Engineer: The target is the actin homologue MreB-like C-terminal domain-containing protein from Eubacteriales.

Target sequence: MLADIGNGTMNVMYINECRPLEKKCFTEKYGTNQCILQIRENIMRQFGTKVDDTVIERFIRTGKADISEKYAKVIRDTVTEYVKGIFRILREHEYDSELMRLYIVGGGGCMIKNFGEYDTNRVIINTDICATAKGYEYLAELKFRRKGGAV

Starting minibinder: SESERMARINDEIAELLIALLSGEAKDPEAVVRRIREINRENGIPPPEETDHEIVEAAVKFGLLFHLIRKYGPEKGVEIHEILIDLLDNQ

Analyst: All structures and binding outcomes here are computed predictions, not measurements.

Engineer: True or false: N39Y, in the binder's second helix, strengthens binding.

Analyst: False; predicted binding gets much weaker. Binder Asn39 hydrogen-bonds to the target's Ala133 backbone and to Glu137. With tyrosine, no reliable placement of the binder emerges, perhaps because the ring cannot fit where the small amide does. The starting design remains our template, the best so far.

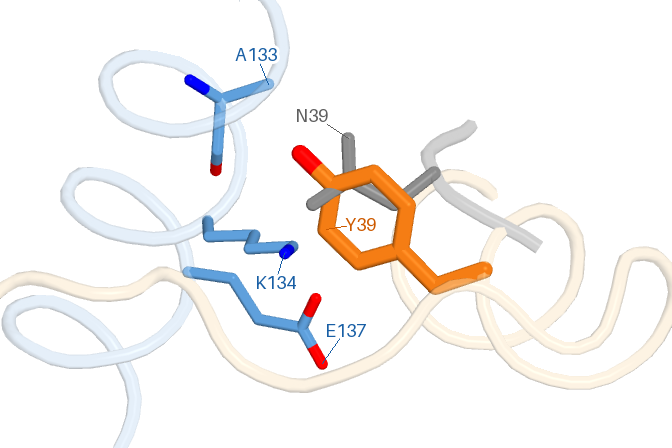
N39Y laid onto the earlier pose, with the old side chain gray, the new one orange and target Ala133, Lys134 and Glu137 blue. Throughout, dashed lines are the polar contacts of just the one model drawn; some don't hold up in repeat predictions, and the text doesn't count them.

Engineer: Real talk, is L17F with E81D bad news for binding?

Analyst: Yes, predicted binding suffers badly. Binder Leu17, in helix 1, rests against target Tyr136 and Ala140, while binder Glu81, in helix 4, only grazes target Arg19. The variant's placement is uncertain. Crowding by phenylalanine is plausible, but neither edit is tested alone.

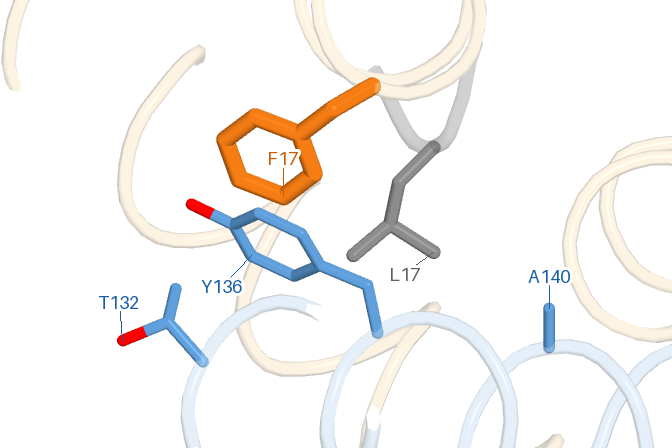
L17F laid onto the earlier pose, beside target Thr132, Tyr136 and Ala140.

Engineer: Is the N10T variant going to bind worse?

Analyst: No, about equally in the prediction. Threonine keeps this helix 1 position against target Thr132 and also reaches Tyr136. The binder shifts, trading contacts elsewhere, and the template stays.

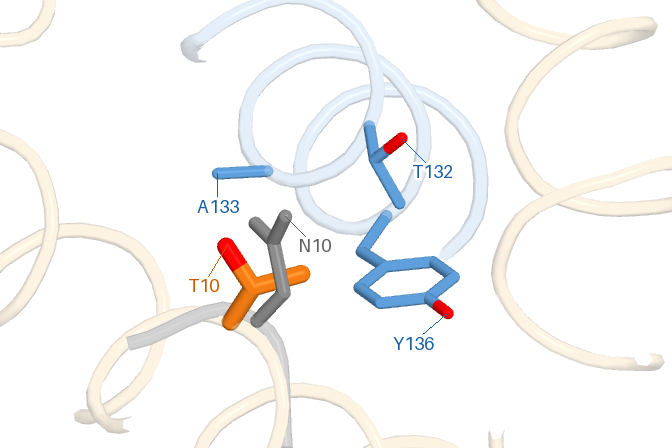
N10T near target Thr132, Ala133 and Tyr136, with the old binder laid onto the new pose.

Engineer: In what direction, if any, would R40A move binding?

Analyst: No direction; predicted binding stays about level. Helix 2 loses a salt bridge to target Glu137, which suggests that this pairing contributes little. The template keeps Arg40.

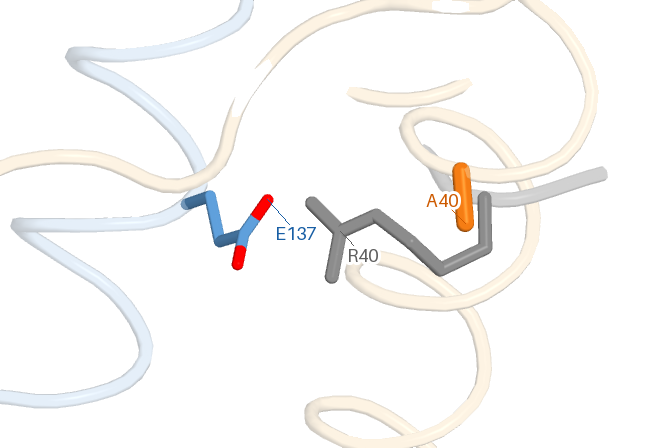
R40A beside target Glu137.

Engineer: True or false: V59A, in helix 3, strengthens binding.

Analyst: True, predicted binding improves. Alanine meets target Gly135, Tyr136 and Leu139, as valine does. Some contacts elsewhere disappear, but binder Ile54 gains target Asn126, and binder Val55 gains target Ala131 and Lys134. The smaller side chain may let the helix settle closer. V59A enters the template.

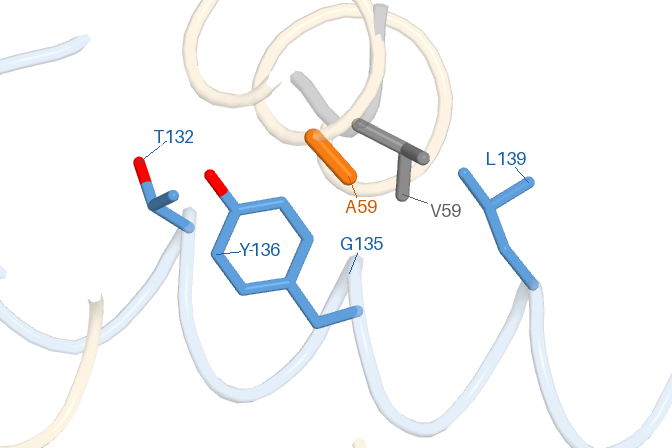
V59A against target Gly135, Tyr136 and Leu139, with the old binder laid onto the new pose.

Engineer: Is V77R with Q90R bad news for binding?

Analyst: No, good news: modelled binding rises. In helix 4, binder Arg77 keeps valine's contact with target Glu22 and adds a hydrogen bond to its backbone. At the binder's tail, Gln90 touches target Arg146, whereas Arg90 lies near the similarly charged target Lys143. Arg77 looks more helpful chemically, but the credit cannot be separated. Both edits join the template.

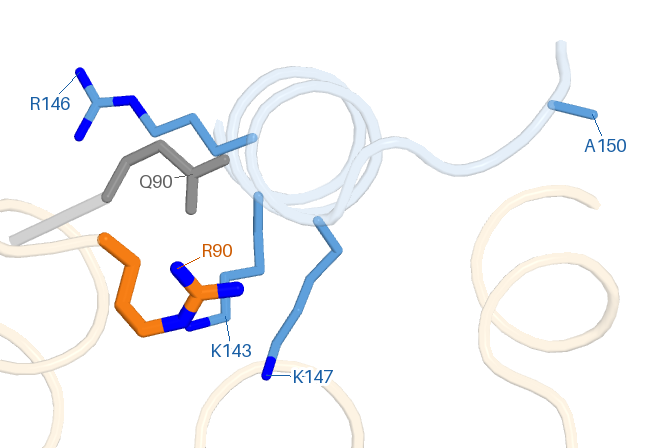
Q90R near target Lys143, Arg146 and Lys147.

Engineer: Is the variant with R40Y and A58N going to bind worse?

Analyst: Yes, it is predicted to bind worse. Binder Tyr40 gives up the salt bridge to target Glu137 and finds no lasting partner. In helix 3, binder position 58 moves from target Ala131 to Val105. Since losing that bridge is tolerated in R40A, the larger, polar Asn58 is a suspect, though tyrosine could also cost something.

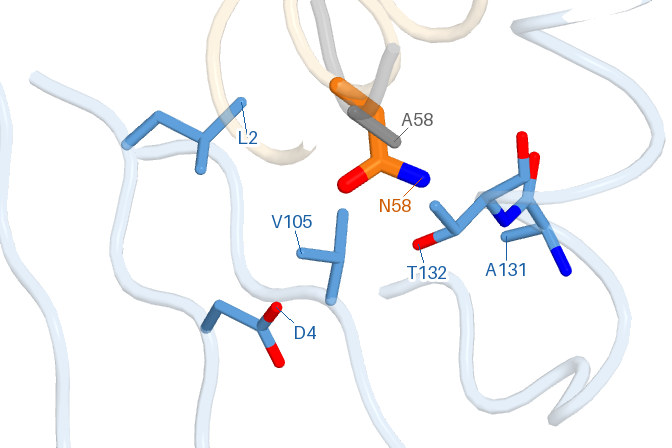
A58N among target Leu2, Val105 and Ala131.

Engineer: In what direction, if any, would L87A with R90A move binding?

Analyst: Downward, in the prediction. Binder Leu87, in helix 4, lies against target Leu139 and Lys143; alanine retains only the backbone hydrogen bond to target Arg146. Binder Ala90 touches Lys143 without arginine's like charge. Lost hydrophobic contact may outweigh that relief, although the edits are not separated.

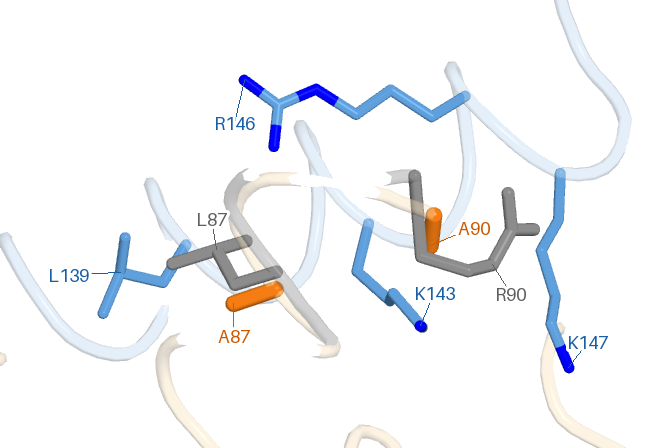
L87A and R90A near target Leu139, Lys143 and Arg146.

Engineer: True or false: I35K, in helix 2, strengthens binding.

Analyst: False; computed binding gets weaker. Binder Ile35 touches target Glu137, but lysine meets target Tyr136 and Ala140 instead of forming a salt bridge. A charge on that largely nonpolar patch is probably costly.

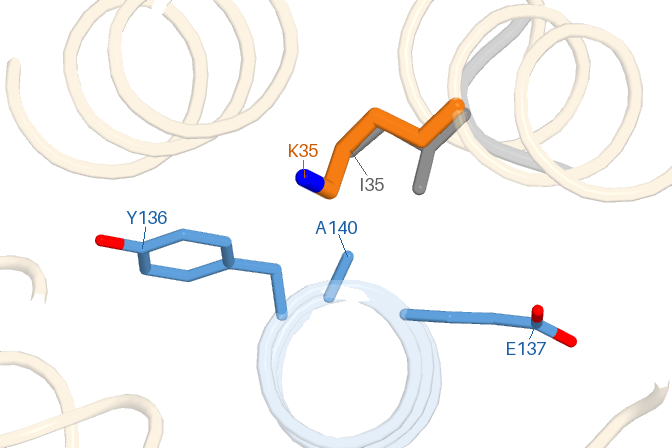
I35K beside target Tyr136, Glu137 and Ala140.

Engineer: Real talk, is I84K bad news for binding?

Analyst: Yes, predicted binding suffers greatly. In helix 4, binder Ile84 leans on target Arg19, whereas lysine forms a salt bridge with target Glu22. Meanwhile binder Glu53 loses its salt bridge to target Arg101 and its contact with Tyr103. The new pairing may come at the expense of the wider fit.

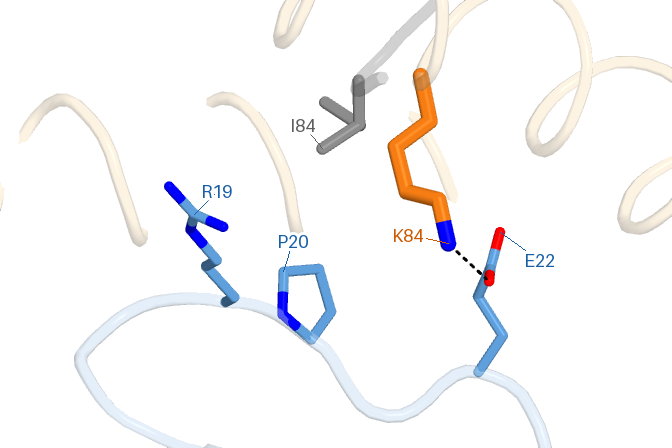
I84K near target Arg19, Pro20 and Glu22.

Engineer: Is the variant with P47K and E56F going to bind worse?

Analyst: Yes, worse, as modelled. Binder loop position 47 switches from target Lys134 to Tyr138. In helix 3, binder Phe56 meets target Tyr138 and Leu139, just as glutamate does, while binder Val55 and Ala58 lose target Gly135 and Ala131, respectively. Either edit could be unseating that helix.

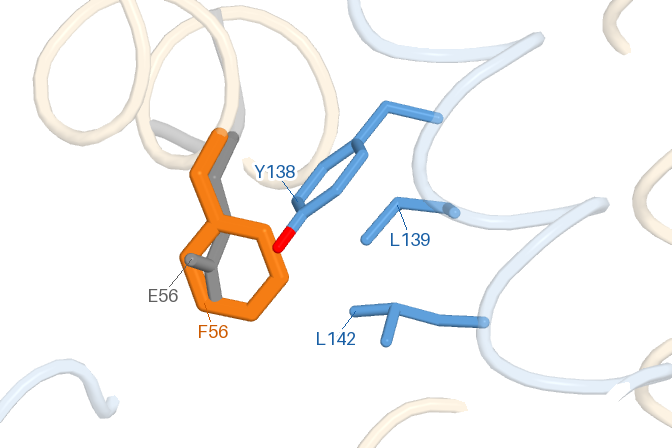
E56F beside target Tyr138, Leu139 and Leu142.

Engineer: In what direction, if any, would A59F move binding?

Analyst: Downward, by prediction. The ring touches the same target Gly135, Tyr136 and Leu139, so its partners alone do not explain the drop. With alanine ahead of both valine and phenylalanine, space here appears limited.

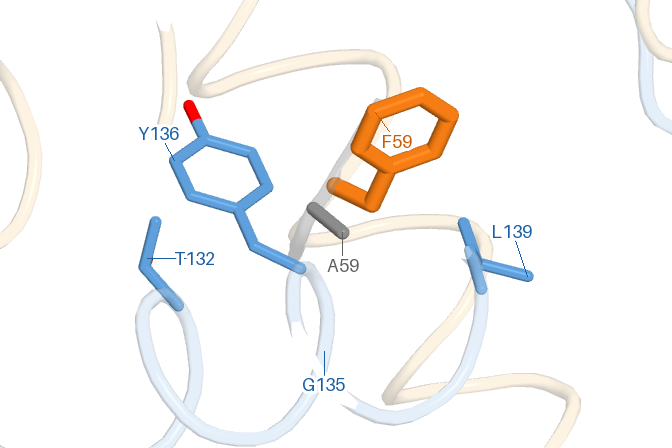
A59F against target Gly135, Tyr136 and Leu139.

Engineer: True or false: H80Y, in helix 4, strengthens binding.

Analyst: False; predicted binding weakens. Binder His80 touches target Pro20 and hydrogen-bonds to Glu22. Tyrosine keeps only the proline contact, and binder Arg77 also loses its bond to the Glu22 backbone. The larger ring seems to disrupt this polar network.

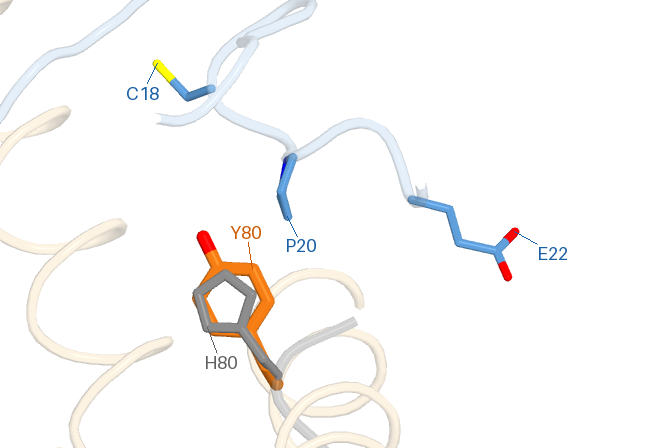
H80Y near target Cys18, Pro20 and Glu22.

Engineer: Is F61Q, in helix 3, bad news for binding?

Analyst: No, good news: predicted binding rises. Binder Phe61 lies against target Leu2, Asp4, Asn11 and Met13. Glutamine still touches Leu2 and Met13, and it hydrogen-bonds to the backbones of target Leu2 and Asn11. Its amide probably satisfies polar groups on these strands that a phenyl ring cannot. F61Q joins the template.

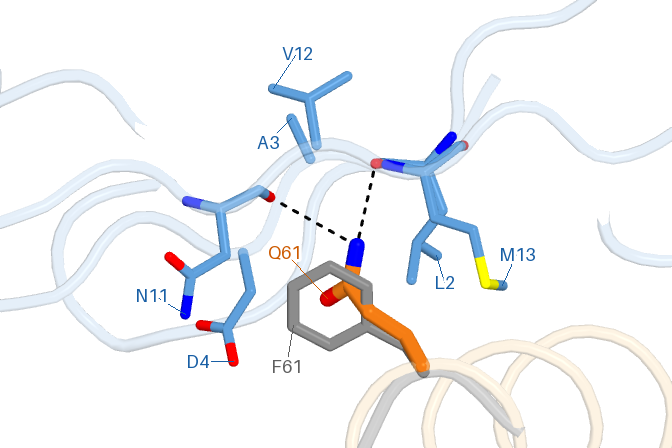
F61Q among target Leu2, Asp4, Asn11 and Met13.

Engineer: Is the variant with E56D and A57V going to bind worse?

Analyst: No, about equally, as computed. In helix 3, the shorter Asp56 keeps target Tyr138 but loses Leu139. Binder Val57 keeps target Leu2 and adds Ile15, Cys18 and Tyr103. Gains and losses may cancel, and the template is unchanged.

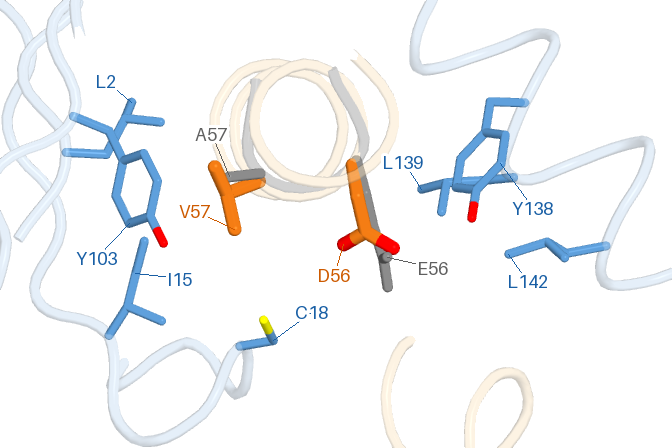
E56D and A57V near target Leu2, Ile15, Cys18, Tyr103, Tyr138 and Leu139.

Engineer: In what direction, if any, would A58V move binding?

Analyst: Downward, in the prediction. Binder Ala58 nestles against target Ala131, whereas valine merely brushes target Pro20. Binder Glu53 loses its hydrogen bond to target Tyr103, and binder Val55 loses target Ala131 and Lys134. As with Asn58, extra bulk may displace helix 3.

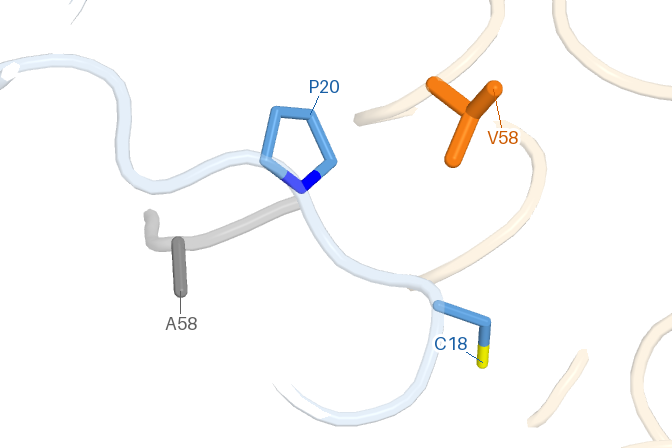
A58V near target Cys18 and Pro20, with the old binder laid onto the new pose.

Engineer: True or false: R90M strengthens binding.

Analyst: False; predicted binding is essentially unchanged. Binder Arg90 now only skims target Arg146, while methionine rests on both Lys143 and Arg146. A chain end may be too mobile for this to matter. The template keeps arginine.

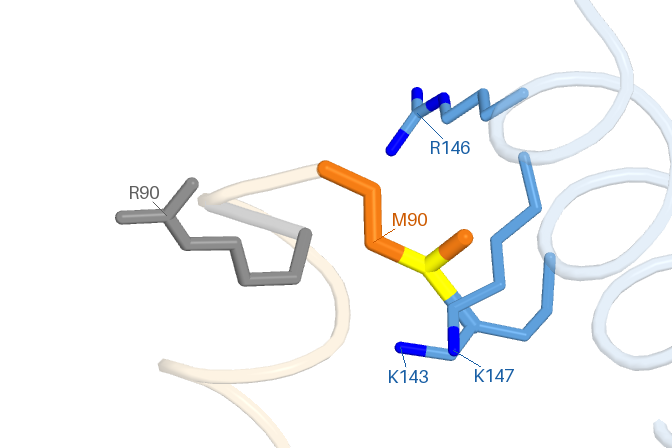
R90M beside target Lys143, Arg146 and Lys147.

Engineer: Real talk, is I13L with L21Y, both in helix 1, bad news for binding?

Analyst: Yes, predicted binding suffers severely. Binder Ile13 touches target Tyr136, but leucine has no stable partner. Binder position 21 leaves target Lys143 for Leu2, Met13, Ile15, Cys18 and Pro20, hydrogen-bonding to the Cys18 backbone. The whole binder sits differently, so these contacts do not add to the original fit, and neither edit can be blamed alone.

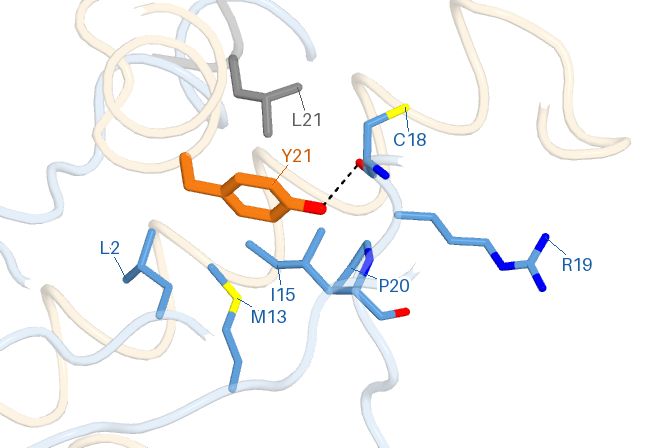
L21Y near target Leu2, Met13, Ile15, Cys18 and Pro20, with the old binder laid onto the new pose.

Engineer: Which design ranks best overall?

Analyst: The template carrying V59A, F61Q, V77R and Q90R, which is predicted to bind far better than the start, with a confidently modelled interface.

Its sequence: SESERMARINDEIAELLIALLSGEAKDPEAVVRRIREINRENGIPPPEETDHEIVEAAAKQGLLFHLIRKYGPEKGREIHEILIDLLDNR

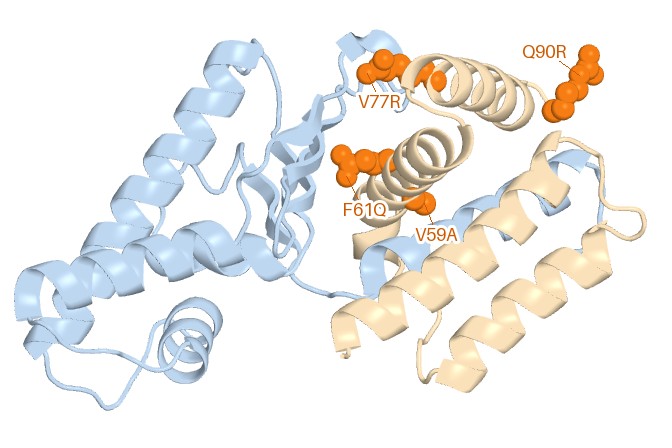
The final complex, with the target pale blue, the binder pale orange and the side chains of V59A, F61Q, V77R and Q90R as orange spheres.

Engineer: What does this target want from a binder?

Analyst: Along the target helix around Tyr136, the predictions favor a close, largely nonpolar fit: small alanines at binder positions 58 and 59, isoleucine at 35, and Asn39 to hydrogen-bond with target Ala133 and Glu137. Binder Ile13, Leu17, Leu21 and Leu87 look worth keeping, though that evidence comes from paired edits.

Toward the target's amino terminus, they favor binder Gln61 bonding to the strand backbones, binder Arg77 and His80 bonding to target Glu22, and hydrophobic binder Ile84 beside target Arg19 and Pro20. Binder positions 10, 40 and 90 tolerate some change.

They disfavor bulk at binder positions 58 and 59, tyrosine at 39 or 80, and lysine at 35 or 84, even where it forms a new salt bridge.